Mutating a minibinder against a polyketide cyclase

The target is an Actinomycetota protein annotated as polyketide cyclase / dehydrase and lipid transport.

Target sequence: MTEIIKTCQIAAPPAQVWEQLAQFDSISTWAKGVDHSALITSEASGIGAARRIQAGRLALIETVTVWEPEQELEYSIQGLPPLVKSVSNHWRLESVGGATGVSLTTSIDPGPSPRGKIAARILGLILGRASQRMLVGLDAIVMSTAKGTPKS

Starting binder: DEEEEDEEARQMIEFLYEMMYPFYAQMEDDAEDAEDEEGEEEAEEMREEFEEIRREMRELMELMEEDQ

Backbone model:
């Protein structure tokens, strides 16, 4: 199992951070690198809701496996070649003095083969960069939505 | 089956190249466009990540060749 953890602190309470994450179909509005996103299920939220993600020439399917409002979001990521066994993203929100500590953990099960283990390390580097950029985008959209008109 | 694993590895290599392209392919142009220290530092980090990815890719390809 390969895990990549990226964290940030967003100057807004968990409810406001969750509001953005919970709009499951709208990730392309804040996550750079996601060109298009759309639901492929009738469910828009909660366990079993799934979205199609277009990133460049790649298409991925992300299906919610954990949905705990203001606390946790987890989804499995499908559409990768079968050399690795599974990939998932887990978001955790923690209240920190009126702000939110955000953790995004990417978990990659490489399976048993040496080739899968190397692939998981490579995938981990790439997805870690994507995760870091996702956290920056999330912070930006939460802060722009929470403030309305900024003051200096 | 080693033949099936080799084909899966080739598919994964192509997939990984396609996935990394949006982040790394334009690093030099992005670095020249960066006008502050944060942009330059990010470009350097991405260059280092790209070189590590290249090293791991070579290891994966070498492992496939050893099994043939």
């Amino acid at each position: 199992m390969t895990e990549i953890i990226k964290t940030c602190q967003i100057a807004a309470p968990p409810a406001q951070v969750w509001e953005q994450l919970a709009q499951f179909d709208s990730i392309s509005t804040w996550a750079k690198g996601v060109d298009h996103s759309a639901l492929i299920t009738s469910e828009a939220s909660g366990i079993g809701a799934a979205r199609r993600i277009q990133a460049g020439r790649l298409a991925l399917i992300e299906t919610v496996t954990v949905w705990e409002p203001e606390q946790e979001l987890e989804y499995s990521i499908q559409g990768l070649p079968p050399l690795v066994k599974s990939v998932s993203n887990h978001w955790r929100l923690e209240s920190v003095g009126g702000a939110t500590g955000v953790s995004l953990t990417t978990s990659i099960d490489p399976g048993p083969s040496p080739r899968g283990k190397i692939a998981a390390r490579i995938l981990g580097l790439i997805l870690g960069r994507a995760s870091q950029r996702m956290l920056v985008g999330l912070d930006a959209i939460v802060m722009s939505t929470a403030k309305g008109t900024p003051k200096s | 089956d080693e033949e099936e694993e080799d084909e899966e590895a080739r598919q994964m290599i192509e997939f990984l190249y396609e996935m990394m392209y949006p982040f790394y392919a334009q690093m030099e142009d992005d670095a020249e466009d960066a006008e502050d220290e944060e942009g330059e530092e990010e470009a350097e980090e991405m260059r280092e990540e790209f070189e590590e990815i290249r090293r791991e890719m070579r290891e994966l390809m070498e492992l496939m060749e050893e099994d043939q």

All structures and binding outcomes here are computed predictions, not measurements.

What are the binder mutations glutamate 8 to glutamine and glutamate 45 to aspartate likely to do to binding?

Result: Likely diminish it, so the starting design remains the incumbent. In the binder's first helix, Gln8 keeps glutamate's contacts with target Pro82 and Leu83. In the second, Asp45 loses the salt bridge to target Arg129, probably because it is a carbon shorter.

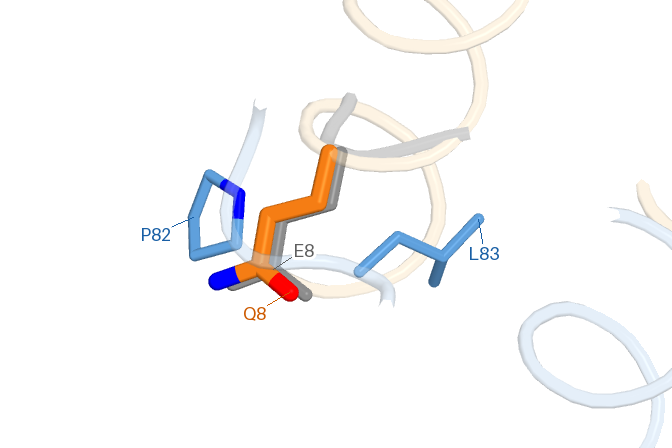
Glutamate 8 to glutamine beside target Pro82 and Leu83, with the old side chain gray, the new one orange and target residues blue. Dashes in these pictures mark polar contacts in a single prediction; some don't hold up in repeat predictions, and the text doesn't count them.

Do methionine 12 to histidine, leucine 16 to alanine and glutamate 18 to aspartate cost us any binding?

Result: Yes, a loss is predicted. His12 leaves target Leu83 and Val84 and hydrogen-bonds to the backbone of Ala119. Ala16 only grazes the target's Ile122 and Ile126 and loses Leu123. Asp18 trades target Leu58 for a salt bridge with Arg57. The new polar bonds may not repay the lost hydrophobic packing.

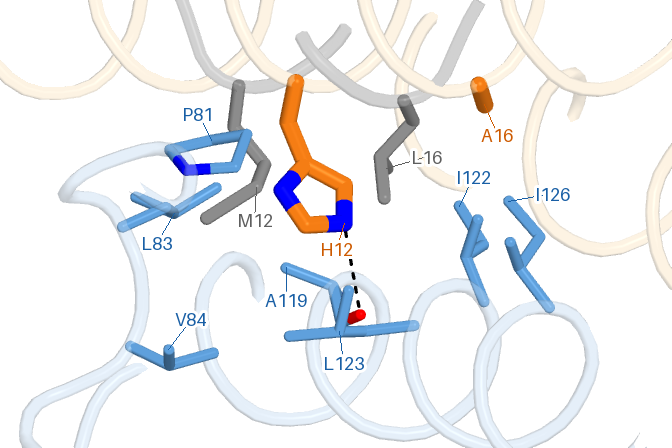
Methionine 12 to histidine and leucine 16 to alanine, with target Leu83, Val84, Ala119 and Ile122.

Which direction does binding move with glutamine 11 to methionine, glutamate 18 to arginine and methionine 57 to leucine?

Result: Downward, in the prediction. Met11 only brushes target Pro81, where glutamine packs, while binder Leu57 preserves contact with target Ile122. Arg18 gives up target Leu58 and brings a positive charge near target Arg57, so repulsion may contribute.

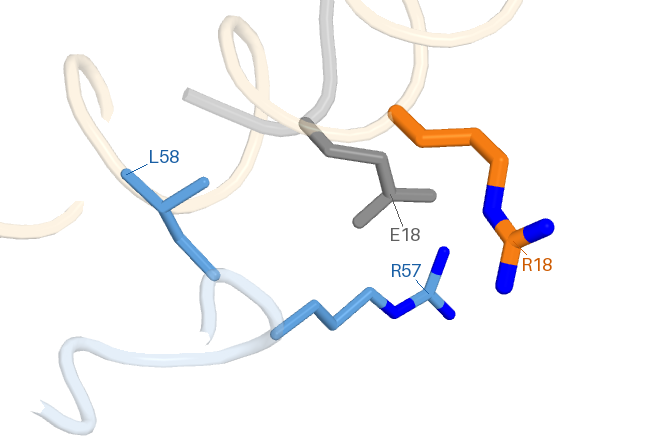
Glutamate 18 to arginine, with target Arg57 and Leu58.

Would glutamate 8 to glutamine with leucine 60 to phenylalanine be a gain or a loss for binding?

Result: A predicted loss. The larger Phe60 keeps target Arg115 and Ile118 and adds Leu83 and Ala119. Gln8 meanwhile loses target Leu83, and binder Phe23 loses target Arg133. The contacts do not clearly explain the decline.

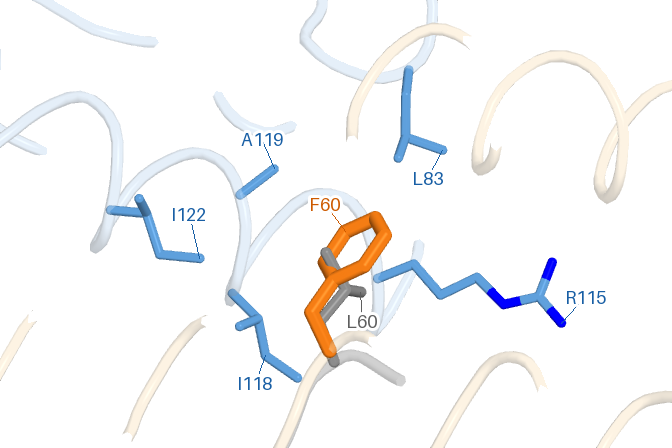
Leucine 60 to phenylalanine, with target Leu83, Arg115, Ile118 and Ala119.

Is the mutant with alanine 9 to isoleucine and glutamate 49 to tyrosine expected to bind less well than the incumbent?

Result: Yes, weaker binding is predicted. Ile9 rests against target Arg115, which alanine hardly reaches. Tyr49 replaces a salt bridge to target Arg129 with packing and with hydrogen bonds to the backbone of Leu125 and Ile126. Binder Asp6 and Glu42 also lose their salt bridges, suggesting that the added bulk is a poor exchange for charge pairing.

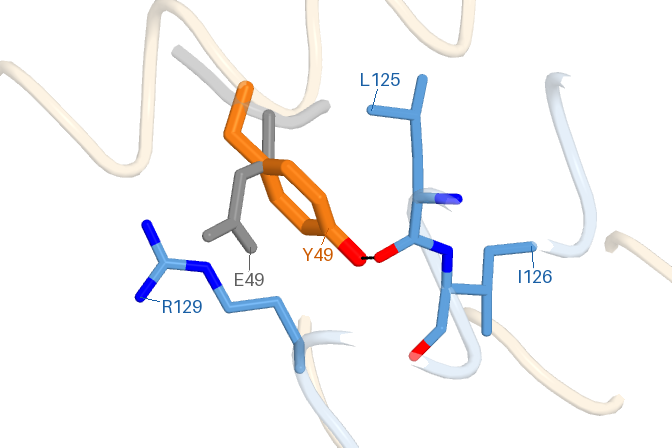
Glutamate 49 to tyrosine, with target Leu125, Ile126 and Arg129.

Do glutamate 5 to aspartate, methionine 46 to glutamine and methionine 64 to isoleucine disrupt association with the target?

Result: Yes, association is predicted to suffer. Gln46 still lies against target Arg129. Asp5, however, swaps its salt bridge with target Arg115 for a backbone hydrogen bond, and the branched Ile64 scarcely reaches that arginine. Both shorter side chains plausibly loosen the hold on it.

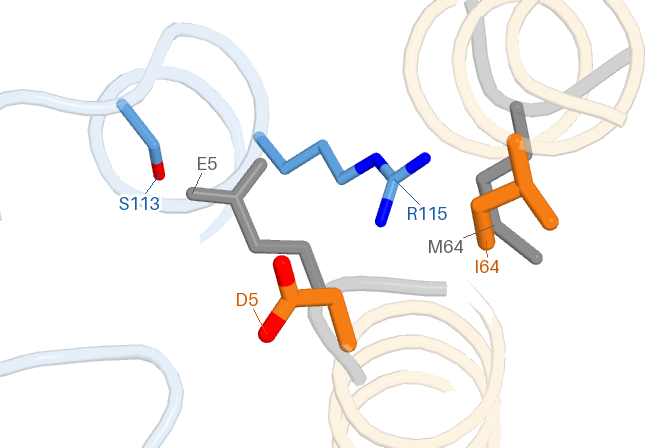
Glutamate 5 to aspartate and methionine 64 to isoleucine, with target Ser113 and Arg115.

What are glutamate 5 to methionine and glutamate 42 to asparagine likely to do to binding?

Result: Likely diminish it greatly. Met5 makes only glancing contact with target Arg115, and Asn42 has no stable partner in place of target Arg129. Removing a salt bridge at each end of this positively charged target helix probably explains the large drop.

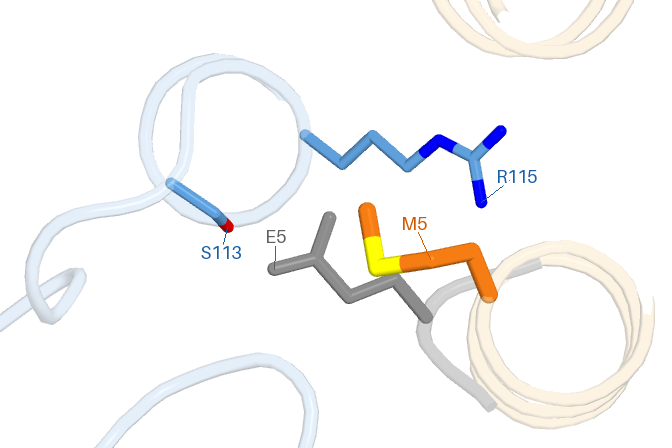
Glutamate 5 to methionine, with target Ser113 and Arg115.

Do glutamate 49 to tyrosine and glutamate 56 to methionine cost us any binding?

Result: Yes, the model expects a cost. Tyr49 again packs on target Arg129 instead of pairing with its charge. Met56 lies along target Arg121, Ile122 and Leu125 but gives up the Arg121 salt bridge. Binder Glu42 and Glu59 lose their bridges too, and the combined loss may outweigh the new packing.

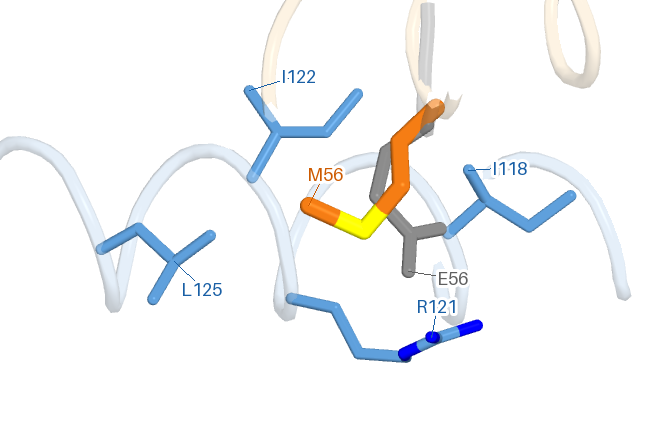
Glutamate 56 to methionine, with target Arg121, Ile122 and Leu125.

Which direction does binding move with methionine 19 to phenylalanine, glutamate 42 to aspartate and leucine 60 to isoleucine?

Result: Steeply downward, by prediction. Flexible Met19 fits among target Leu58, Leu123, Ile126 and Leu127, whereas Phe19 keeps only Leu58, perhaps because a rigid ring cannot follow that surface. Ile60 holds target Ile118 but loses Arg115. Asp42 retains the bridge to target Arg129, so lost packing is the more apparent cause.

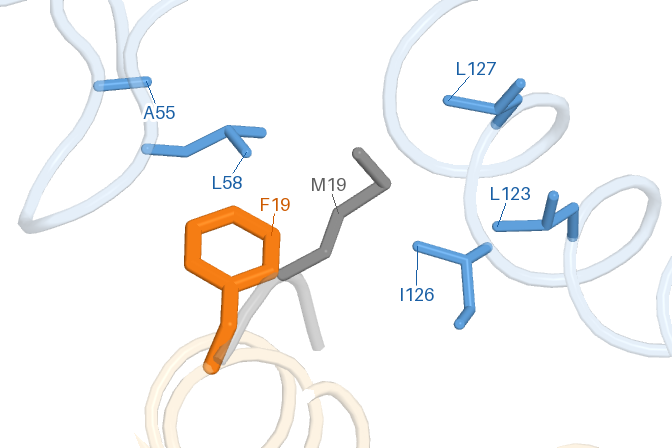
Methionine 19 to phenylalanine, with target Leu58, Leu123, Ile126 and Leu127.

Would glutamate 8 to valine, methionine 12 to isoleucine and methionine 57 to phenylalanine be a gain or a loss for binding?

Result: A computed loss. Val8 leaves target Leu83 and just grazes Pro82. Ile12 picks up Pro82 but no longer reaches target Val84, and Phe57 retains little of methionine's contact with target Ile122. All the replacements are hydrophobic, so shape and reach appear to matter as well.

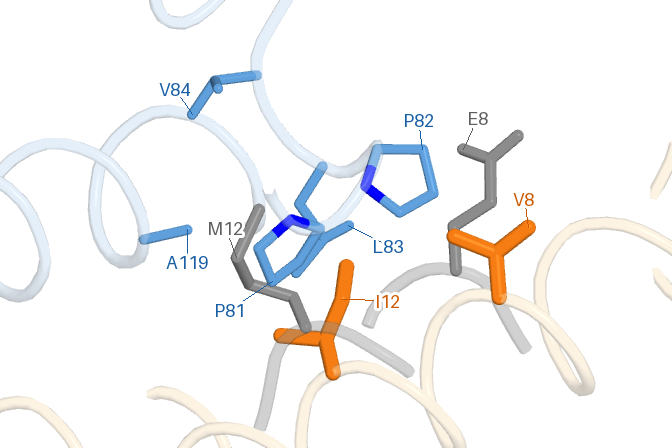
Methionine 12 to isoleucine and glutamate 8 to valine, with target Pro81, Pro82, Leu83 and Val84.

Is the mutant with glutamate 5 to aspartate and leucine 63 to isoleucine predicted to bind less well than the incumbent?

Result: Yes, weaker binding is expected. Asp5 again fails to form a salt bridge with target Arg115. Leu63 covers target Pro114, Arg115 and Ile118, but Ile63 keeps only Ile118. Branching nearer the backbone may leave it short of the start of that helix.

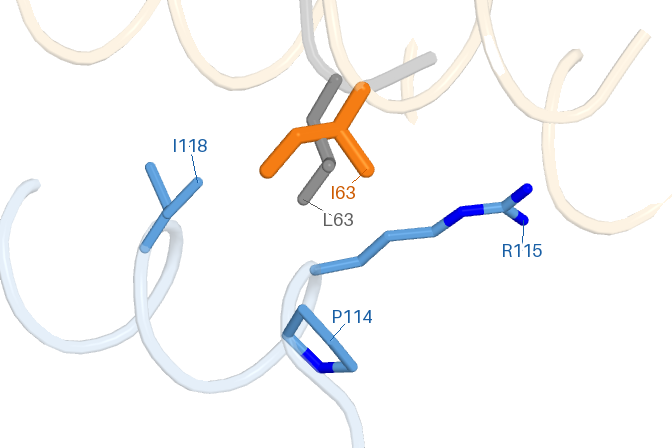
Leucine 63 to isoleucine, with target Pro114, Arg115 and Ile118.

Do glutamate 5 to tyrosine and aspartate 6 to tryptophan disrupt association with the target?

Result: Yes, severe disruption is predicted. Both original acids pair with target Arg115, and neither aromatic replacement finds a lasting contact. Binder Glu8, Met12 and Phe15 also shed contacts, suggesting that the acids help seat the first helix.

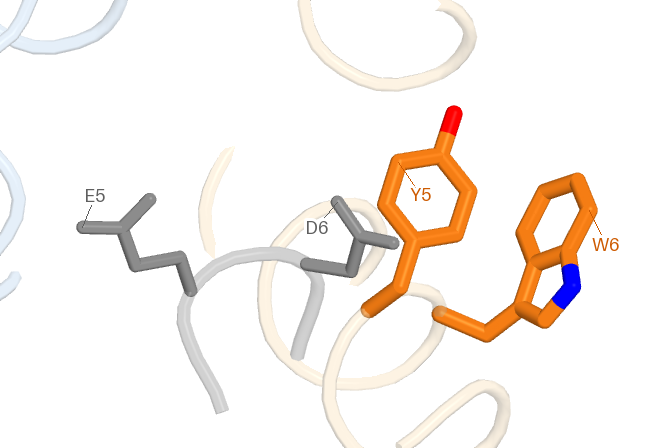
Glutamate 5 to tyrosine and aspartate 6 to tryptophan, with the old binder laid onto the new pose and no target residue close enough to draw.

What are glutamate 8 to glutamine, alanine 9 to serine and glutamate 56 to leucine likely to do to binding?

Result: Likely enhance it, and this mutant becomes the incumbent, with all three mutations carried forward. Gln8 stays on target Pro82, while Ser9 adds a hydrogen bond to target Arg115 that alanine's methyl group cannot make. Leu56 packs against target Ile118, Arg121 and Ile122. Positions 56 and 59 lose their bridges to Arg121, but binder Glu52 forms one, a compensation not seen with Met56. Any of these changes may contribute.

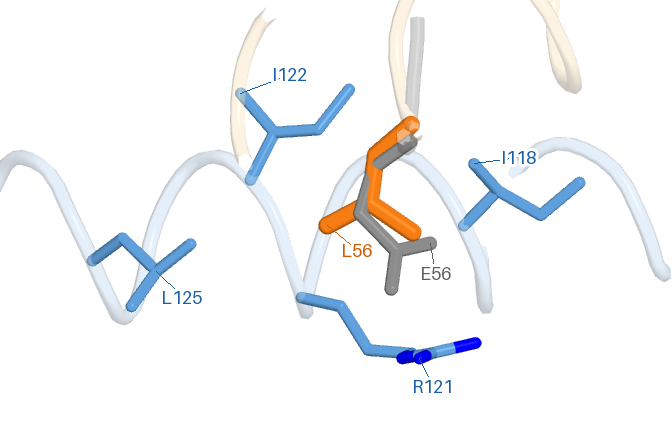
Glutamate 56 to leucine, with target Ile118, Arg121, Ile122 and Leu125.

Do glutamate 41 to alanine and leucine 60 to phenylalanine cost us any binding?

Result: No, a gain is predicted, and both mutations pass into the new incumbent. Position 41 has no stable target contact before or after, though alanine generally favors helices. The previous incumbent's Leu60 touches only target Arg115, and Phe60 adds Leu83 and Ile118. Phe60 also appears in an earlier losing mutant, so any benefit may depend on accompanying residues such as binder Leu56 or Ala41.

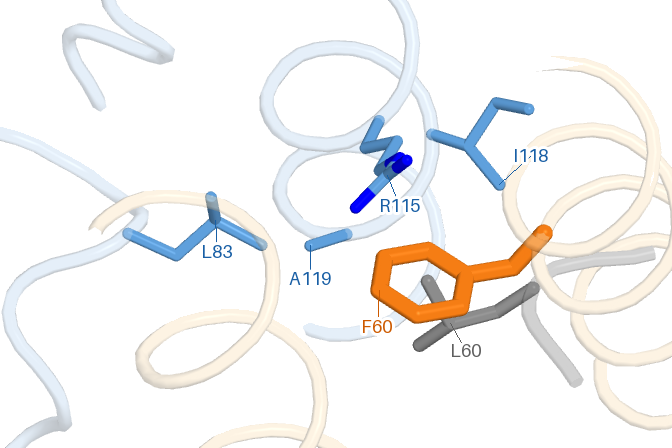
Leucine 60 to phenylalanine, with target Leu83, Arg115, Ile118 and Ala119.

Which direction does binding move with aspartate 6 to leucine, isoleucine 53 to arginine and glutamate 65 to arginine?

Result: Far downward in the model, which cannot place this mutant reliably, so its new contacts are unknown. In the incumbent, Asp6 pairs with target Arg115, Ile53 sits on target Leu125 and Ile126, and Glu65 has no steady partner. Losing that salt bridge, charging a hydrophobic contact and adding positive charge against an arginine-rich surface could all hurt.

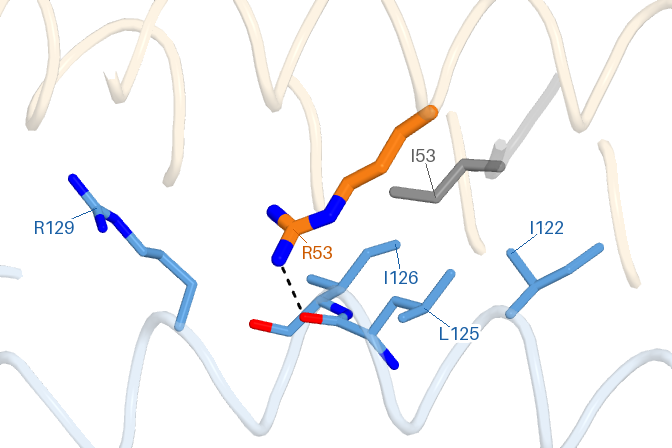
Isoleucine 53 to arginine, with target Ile122, Leu125, Ile126 and Arg129.

Would glutamine 8 to asparagine, glutamate 18 to tryptophan and glutamate 42 to asparagine be a gain or a loss for binding?

Result: A large predicted loss. Asn8 preserves contact with target Pro82 and Leu83. Trp18 forfeits the incumbent's salt bridge to target Arg57 and finds no replacement. Asn42 exchanges bridges to target Arg129 and Arg133 for a hydrogen bond to Arg129. The missing negative charges are the likeliest explanation.

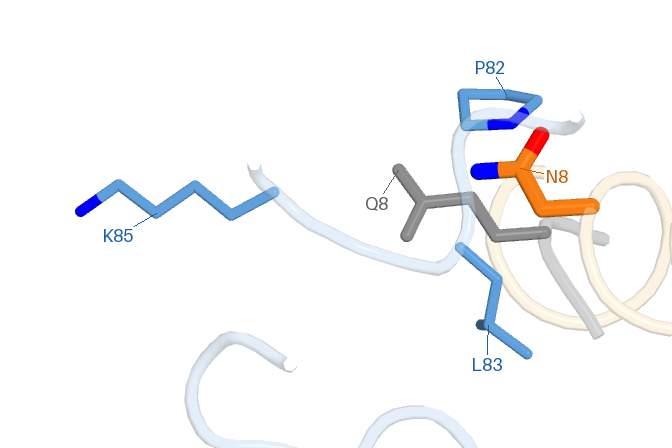
Glutamine 8 to asparagine, with target Pro82, Leu83 and Lys85.

The best design overall carries glutamate 8 to glutamine, alanine 9 to serine, glutamate 41 to alanine, glutamate 56 to leucine and leucine 60 to phenylalanine. It is predicted to bind far better than the start, with a confidently modelled interface.

Final binder: DEEEEDEQSRQMIEFLYEMMYPFYAQMEDDAEDAEDEEGEAEAEEMREEFEEIRRLMREFMELMEEDQ

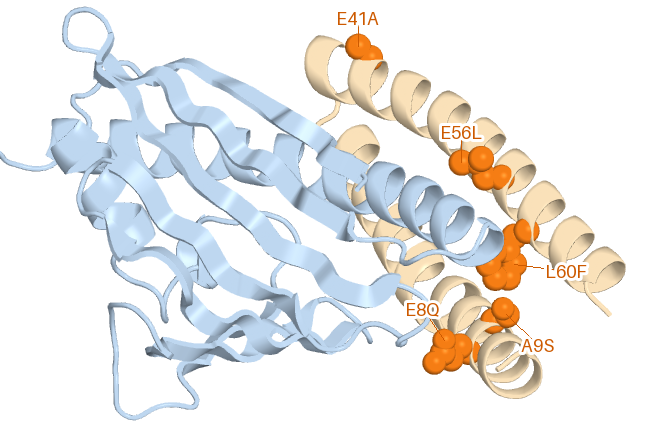
The whole final complex, with the target pale blue, the binder pale orange and side chains that differ from the start as orange spheres.

The predictions favor a hydrophobic center bordered by acids, although every mutant combines mutations, so preferences at single positions are inferred. Binder Met12, Phe15, Leu16, Met20 and Phe23 cover target Leu58, the stretch from Leu80 to Val84, and the helix face from Ala119 to Ala130. From the second helix, binder Ile53, Leu56, Met57, Phe60 and Leu63 supply nonpolar side chains along target Pro114 to Ile126.

Around that center, the target's arginines favor acidic partners: binder Asp6 and Asp67 for Arg115, Glu18 for Arg57, Glu52 for Arg121, and Glu42, Glu45 and Glu49 for Arg129, with Glu42 also reaching Arg133. Binder Glu5 and the small, polar Ser9 add hydrogen bonds to target Ser113 and Arg115, respectively.

The predictions argue against neutralizing the acids at binder positions 5, 6, 42 and 49, shortening those at 5 and 45, or placing arginine at 18 or 53. They also disfavor shrinking binder Leu16, replacing Met19 or Met57 with a ring, and putting isoleucine at 12, 60, 63 or 64. Added hydrophobic contact appears to help where the target's nearby arginines still have partners.